# Building an Interface on a Mostly Helical Surface: A Nanobody Case Study

The surface covered by the binder is mostly helical, with a short stretch of strand and a few loop positions. Its chemistry is mixed: greasy valine, leucine, methionine and alanine side chains lie among glutamine, threonine and histidine, with acidic and basic groups as well. The target is S-adenosylmethionine decarboxylase proenzyme from Actinomycetes, an enzyme of polyamine synthesis. The binder is a nanobody, a single antibody domain that makes most of its contacts through three loops, CDR1, CDR2 and CDR3.

Everything below, structures and binding outcomes alike, was computed; none of it was measured in a laboratory.

Target sequence: MSALAPIGEFHGRHVVAQLAGVEGALLDDVVYLEQALHMAAVEAGAKVRQVVSERFEPHGVTVVAILSESHATLHTYPEIGACYVDIFTCGDSADPENAVRVLLTALRPQTHESTTIERGMPSSADDQPQGAAR

Starting binder sequence: DVQLQESGGGSVQAGGSLTLSCTASGLDISRYSIGWYRQAPGKERELIATILGGGTTLYKDSVQGRFIITRDNTGDNTKSTVTLQMNRLKPEDTAVYYCNTYNPSTQEETWGQGTRVTVSS

This is the structural model for those sequences.
Amino acid sequence: MSALAPIGEFHGRHVVAQLAGVEGALLDDVVYLEQALHMAAVEAGAKVRQVVSERFEPHGVTVVAILSESHATLHTYPEIGACYVDIFTCGDSADPENAVRVLLTALRPQTHESTTIERGMPSSADDQPQGAAR
Amino acid sequence: DVQLQESGGGSVQAGGSLTLSCTASGLDISRYSIGWYRQAPGKERELIATILGGGTTLYKDSVQGRFIITRDNTGDNTKSTVTLQMNRLKPEDTAVYYCNTYNPSTQEETWGQGTRVTVSS
């Protein structure tokens, strides 16, 4: 029997997103944001190790979820209805776009933009010193 | 000391309905998310429905439109109840159903004991 795990490959998907037109009261609600980010990470298929948060004056919250070998974060700016999101997951089974989907449902922004970045070192057999920086 | 208890499981014919309840003590869950998970025989436990503290609900595609999660926040906050109304049940909905909550202050997940649902064709 072979155990086909993603051992030896270090790669991940990193979604950065910005949400606009979010109700300010949601963006100042620390407990809600902690719960929303926790559930977002679960829906991404990640294991949550710890959730920490900080409230700022006069407004705004940062929440960070430490995941097995990765992280998820959100930062809120209630004064302008904005939330900036950063979801990094490692491995083949995790999908950070599912985390964003949860946050869109939880925060109900009027608009959003997101970008997914693939991360991982090339294998030695595929080393490309002039890297296709594209 | 947080405790969750599920009830309402049982056997039903395909196409039927059941209502599950999750009752909490030791925590005011009116502000916390409650998730319903299920574990079918031989499968991993899967999250199927969530209600967040503000009332927002989330559903897995396989149950969307058939299951309805609601929260009763009237009365004693230490005895809040979340229900899962399950309609148009299919044999593939057969599973043990668990409710769950996560407390960020303690970093703890709390699980109920589970309630069995069997859907026969």

Residue numbers run straight along each chain as shown. In the starting model, the binder's CDR1 placed Arg31 in a salt bridge with target Asp29, while Tyr32 and Ser33 met target Gln35. In CDR2, Thr50 and Leu52 touched target Met39, Leu52 also reached target Tyr32 and Ala106, and Thr56 and Leu58 lay against target Thr105. In CDR3, Tyr102 covered target His38 and Val51. Each candidate below carries one edit to the best design so far.

## 1. Tyrosine 32 to asparagine

This CDR1 edit is predicted to bind far more weakly, so the starting design stayed in place. Tyr32 had rested against target Gln35; Asn32 made only slight contact there. The modelled pose shifted, and contacts from binder Ser33, Leu52 and Thr56 were lost. A likely reason is that asparagine, small and without a ring, covers too little surface.

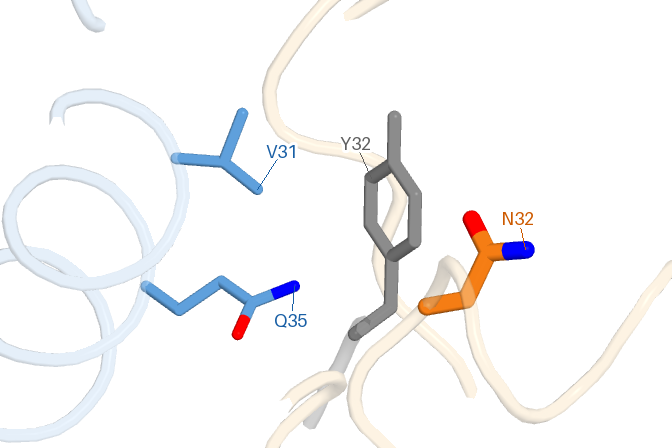
Tyrosine 32 to asparagine, with the old side chain in gray, the new one in orange, and target Val31 and Gln35 in blue. These views use one predicted model apiece and draw its polar contacts as dashes; the discussion ignores those that don't recur across predictions.

## 2. Threonine 50 to arginine

By the model, this CDR2 candidate is less likely to bind, and the edit was dropped. Both side chains touched target Met39, but with Arg50 present the neighboring framework residue Leu47 lost its own contact with Met39. Perhaps a long, charged side chain is a poor match for the greasy methionine.

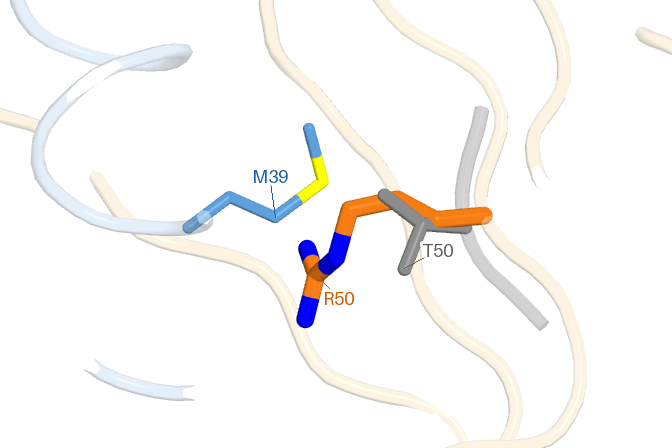
Threonine 50 to arginine in CDR2, shown with target Met39.

## 3. Glycine 53 to tyrosine

Computed binding goes down sharply for this edit, also in CDR2, and the best design so far was unchanged. Gly53 had only brushed target Tyr32. Tyr53 found no lasting contact of its own, and the binder settled in a different pose. The bulk of tyrosine may simply not fit here when the original pose is kept.

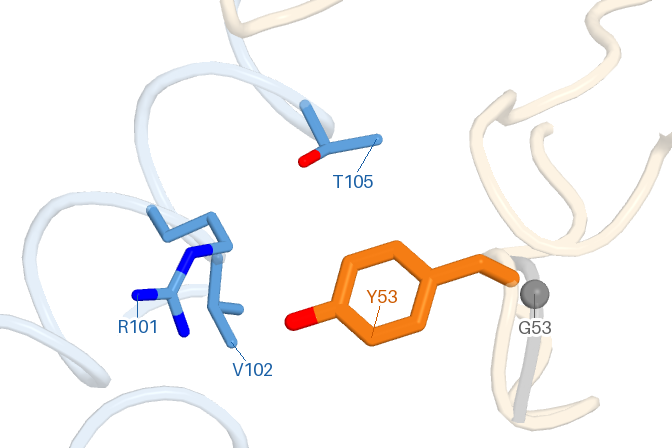
Glycine 53 to tyrosine, with the old binder laid onto the new pose and target Arg101, Val102 and Thr105 drawn.

## 4. Leucine 52 to phenylalanine

This CDR2 candidate comes out ahead in the prediction and became the best design so far. Leu52 had touched target Tyr32, Met39 and Ala106. Phe52 kept Tyr32 and Ala106 and added Val102 and Thr105, though Met39 dropped from its contacts. Nearby, binder Thr56 gained a side-chain hydrogen bond to the backbone of Thr105. The larger aromatic side chain probably fills more of this largely greasy patch.

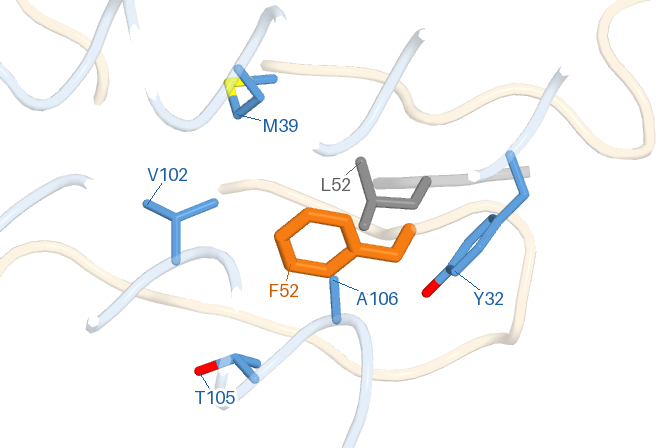
Leucine 52 to phenylalanine, with target Tyr32, Met39, Val102, Thr105 and Ala106.

## 5. Leucine 58 to phenylalanine

Now working from the design with Phe52, this edit at the end of CDR2 is predicted to bind about as tightly as before, and it was not carried forward. Leu58 lay against target Val102 and Thr105; Phe58 held both and also reached target Glu43 and Arg101. The extra contacts brought no predicted gain, perhaps because the added neighbors are charged and offer little to a greasy ring.

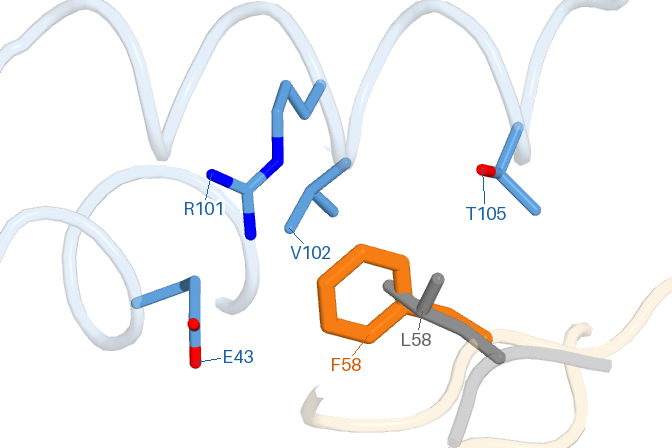
Leucine 58 to phenylalanine, with target Glu43, Arg101, Val102 and Thr105.

## 6. Glycine 54 to tyrosine

The edit is predicted to improve binding, and it was kept alongside Phe52. Gly54, in CDR2, had hardly met the target. Tyr54 lay against target Leu26 and Tyr32 and formed a hydrogen bond with target Asp29. Binder Arg31 and Tyr32 both gained contact with target Val31, while a few contacts from Ser33, Pro104 and Gln107 faded. Tyrosine plausibly suits this spot because it pairs a ring for the greasy neighbors with a polar group for the aspartate.

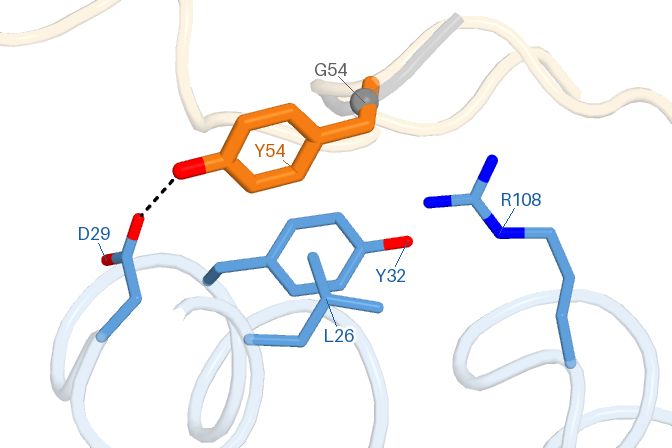
Glycine 54 to tyrosine, with target Leu26, Asp29, Tyr32 and Arg108.

## 7. Serine 33 to threonine

Little separates this CDR1 candidate from its parent in the prediction, so the design with Phe52 and Tyr54 remained the reference. The backbone hydrogen bond from position 33 to target Gln35 survived, and Thr33 also rested against that glutamine. Against this, binder Arg31 lost its salt bridge with target Asp29 and its contact with Val31. These gains and losses may roughly cancel.

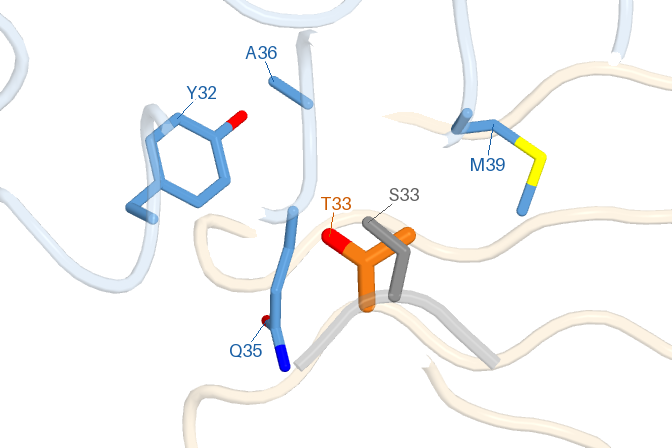
Serine 33 to threonine, with target Tyr32, Gln35, Ala36 and Met39.

## 8. Tyrosine 32 to methionine

This second edit at position 32 is predicted to bind more weakly and was not adopted. In the best design so far, Tyr32 lay against target Val31 and Gln35. Met32 kept Gln35 but lost Val31. Methionine is greasy and fairly long, yet it has no ring, which may be what the site misses.

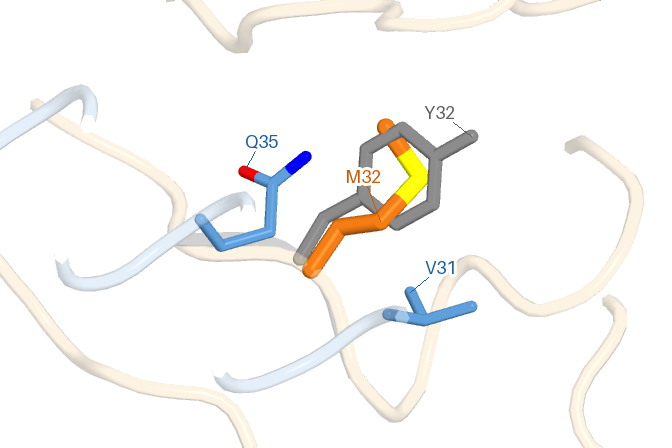
Tyrosine 32 to methionine, with target Val31 and Gln35.

## 9. Phenylalanine 52 to isoleucine

Here the candidate comes out behind in the prediction, and Phe52 was retained. The ring had touched target Tyr32, Met39, Val102, Thr105 and Ala106. Ile52 held Tyr32 and Met39 and picked up Gln35 and Ala36, but lost the other three. Binder Tyr32 also gave up its contacts with Val31 and Gln35. Isoleucine is greasy too, so the likely shortfall is its smaller size and missing ring.

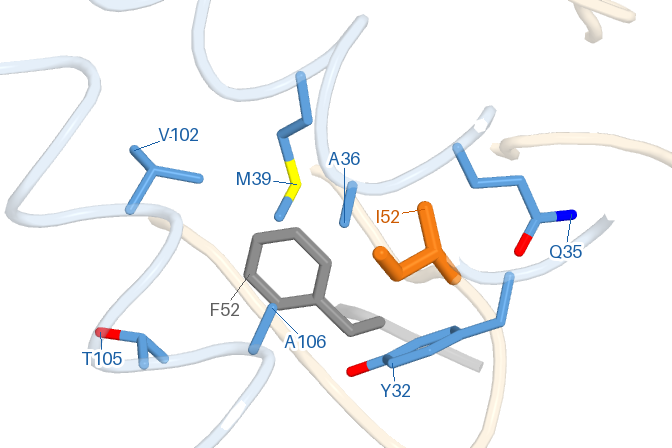
Phenylalanine 52 to isoleucine, with target Tyr32, Gln35, Ala36, Met39, Val102, Thr105 and Ala106.

## 10. Tyrosine 102 to asparagine

The model makes this CDR3 edit less likely to bind, and tyrosine stayed. Tyr102 had touched target His38 and Val51, with a side-chain hydrogen bond to the backbone of Val51 and a backbone hydrogen bond to Gln35. Asn102 kept the Gln35 bond and His38 but lost both links to Val51. Binder Gln107 and Glu109 lost hydrogen bonds as well. Asparagine is probably too small to do the work of the tyrosine.

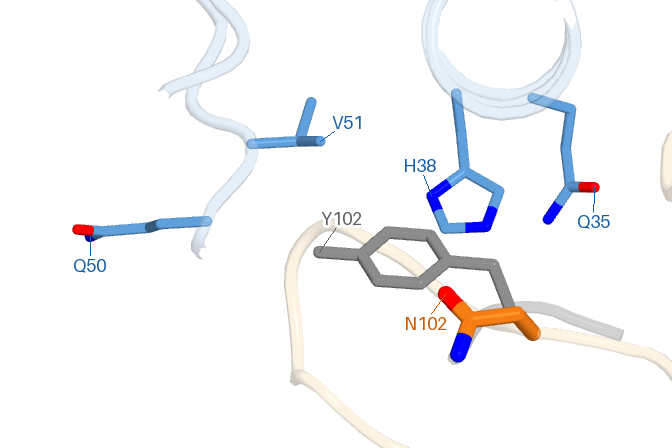
Tyrosine 102 to asparagine, with target Gln35, His38, Gln50 and Val51.

## 11. Tyrosine 54 to serine

Computed binding drops steeply with this edit, and Tyr54 was kept. Ser54 made no lasting contact, so the touches on target Leu26 and Tyr32 and the hydrogen bond to Asp29 all disappeared. The pose shifted, and binder Thr56 lost its hydrogen bond to the backbone of Thr105. Serine is polar but small, and likely cannot replace the ring.

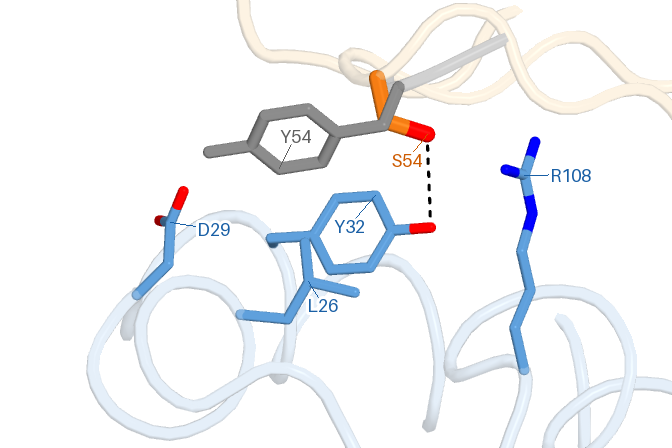
Tyrosine 54 to serine, with target Leu26, Asp29, Tyr32 and Arg108.

## 12. Aspartate 28 to glutamate

This CDR1 edit is predicted to impair binding badly, and it was set aside. Both side chains are negatively charged, and glutamate is only slightly longer. Each made just a glancing contact with target Val31, and no other contact was seen to change. The contacts do not explain the size of the drop.

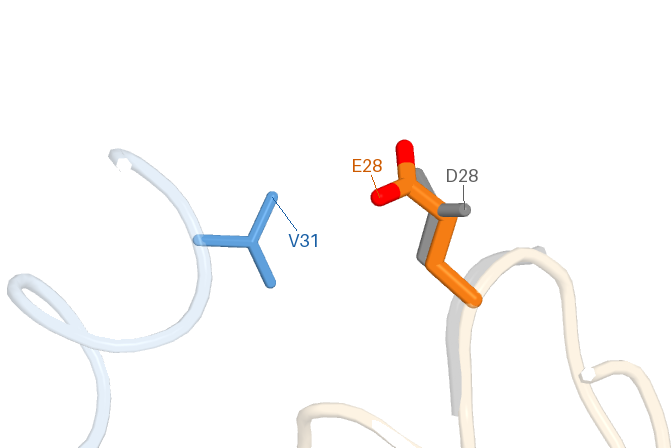
Aspartate 28 to glutamate in CDR1, with target Val31.

## 13. Leucine 58 to isoleucine

The prediction hardly moves for this candidate, and leucine was retained. Ile58 touched the same target residues as Leu58, Val102 and Thr105. The two side chains are equally greasy and nearly the same size, which fits the even result.

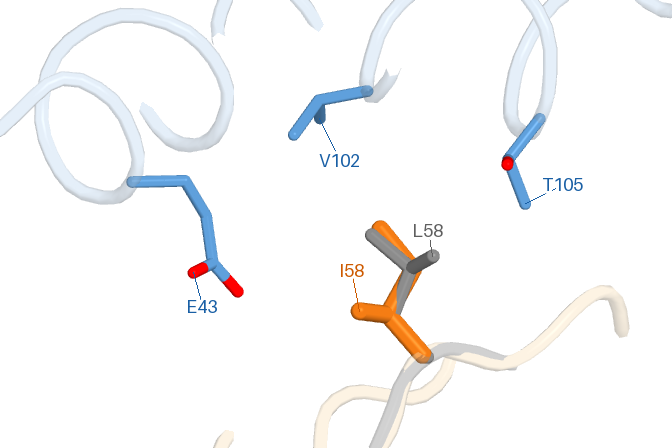
Leucine 58 to isoleucine, with target Glu43, Val102 and Thr105.

## 14. Tyrosine 102 to glutamate

Predicted binding is far weaker with this edit, and the best design so far held. The model could not settle on a reliable arrangement of binder and target, so there are no new contacts to compare with those of Tyr102. Exchanging an aromatic ring for a negative charge is a plausible cause.

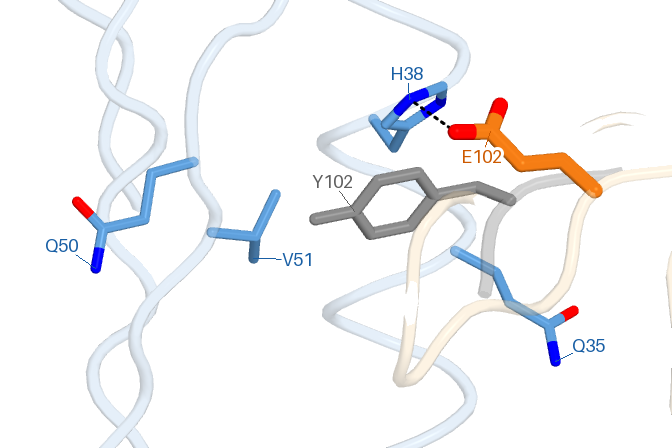
Tyrosine 102 to glutamate, with target Gln35, His38, Gln50 and Val51.

## 15. Tyrosine 32 to leucine

This candidate, too, is predicted to bind more weakly than its parent, and the edit was not carried on. Leu32 kept target Gln35 but lost Val31. Binder Ser33 and Pro104 gained contacts nearby, while Thr56 lost its touch on Thr105. As a greasy side chain without a ring, leucine probably leaves part of the tyrosine's role unfilled.

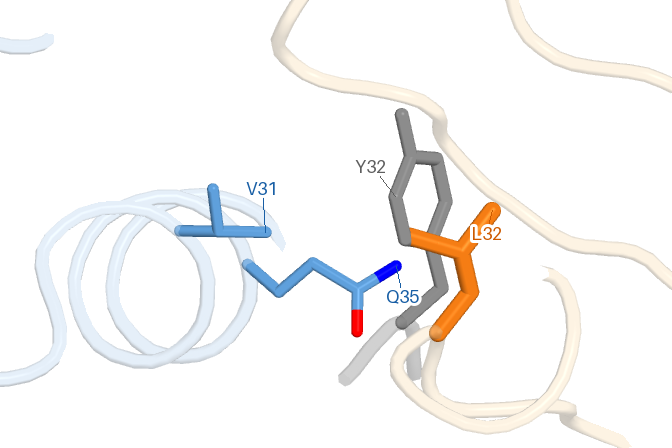
Tyrosine 32 to leucine, with target Val31 and Gln35.

## 16. Threonine 56 to serine

By the model, this small CDR2 edit makes binding less likely, and threonine stayed. Thr56 had touched target Thr105 and Arg108 and hydrogen-bonded to the backbone of Thr105. In a shifted pose, Ser56 met only target Met39. Serine retains the hydroxyl but lacks threonine's methyl group, whose loss may loosen the fit.

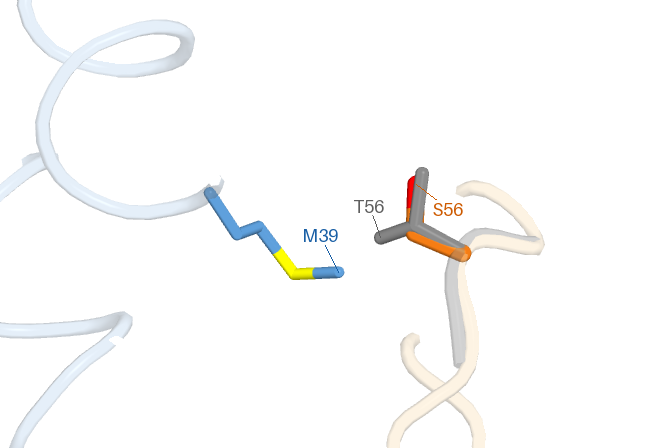
Threonine 56 to serine, with the old binder laid onto the new pose and target Met39 drawn.

## 17. Tyrosine 102 to histidine

The candidate falls far behind in the prediction, and Tyr102 was kept. His102 preserved the backbone hydrogen bond to target Gln35 and the contact with His38, and it added a hydrogen bond to His38. It lost both links to Val51, however, and binder Glu109 lost its contacts with His38. Histidine has a ring, but a smaller and more polar one, which may not cover Val51.

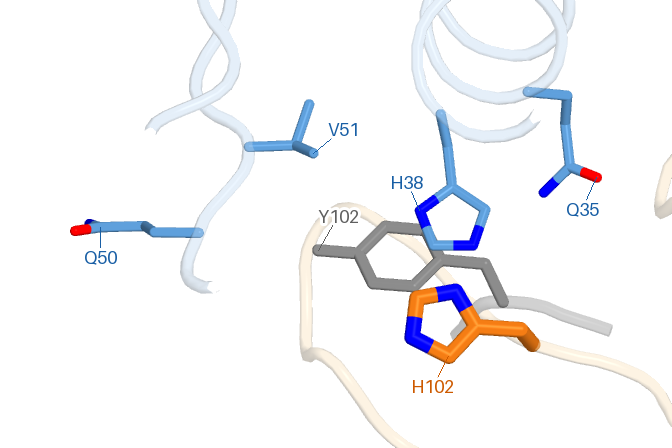
Tyrosine 102 to histidine, with target Gln35, His38, Gln50 and Val51.

## The final design

The overall best design is the starting nanobody with two edits, leucine 52 to phenylalanine and glycine 54 to tyrosine. It is predicted to bind far more tightly than the start, in a pose the model holds with confidence.

Final binder sequence: DVQLQESGGGSVQAGGSLTLSCTASGLDISRYSIGWYRQAPGKERELIATIFGYGTTLYKDSVQGRFIITRDNTGDNTKSTVTLQMNRLKPEDTAVYYCNTYNPSTQEETWGQGTRVTVSS

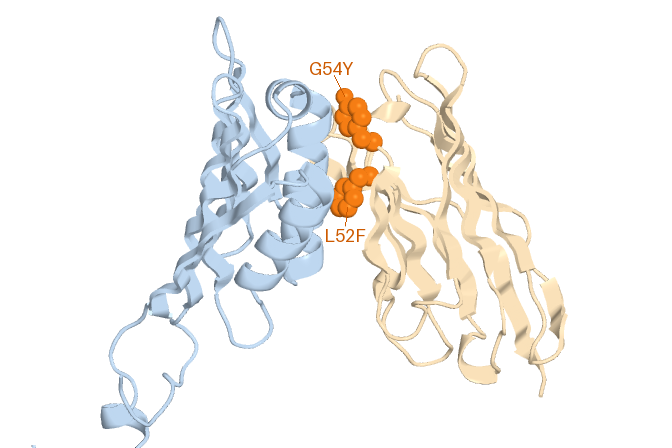
The whole final complex, with the target in pale blue, the binder in pale orange, and the side chains that differ from the start as orange spheres.

## What this target wants from a binder

The predictions favor aromatic side chains at four binder positions. At 32, tyrosine outdid asparagine, methionine and leucine beside target Val31 and Gln35. At 52, phenylalanine outdid leucine and isoleucine over the patch around target Tyr32, Val102, Thr105 and Ala106. At 54, tyrosine outdid glycine and serine, reaching Leu26, Tyr32 and Asp29. At 102, tyrosine outdid asparagine, glutamate and histidine; a ring alone was not enough there, and contact with Val51 was lost wherever the new pose could be read.

Threonine is favored at 56, beside target Thr105 and Arg108, and at 50, though only one replacement was tried at each. Position 58 accepts leucine, isoleucine or phenylalanine about equally, and position 33 takes serine or threonine.

The predictions advise against tyrosine at 53, arginine at 50, and small or charged replacements for Tyr102. They also favor keeping Asp28, for reasons the contacts do not reveal. The salt bridge from binder Arg31 to target Asp29 and the contacts of Gln107 and Glu109 recur in the final model, but those residues were never edited, so their importance remains open.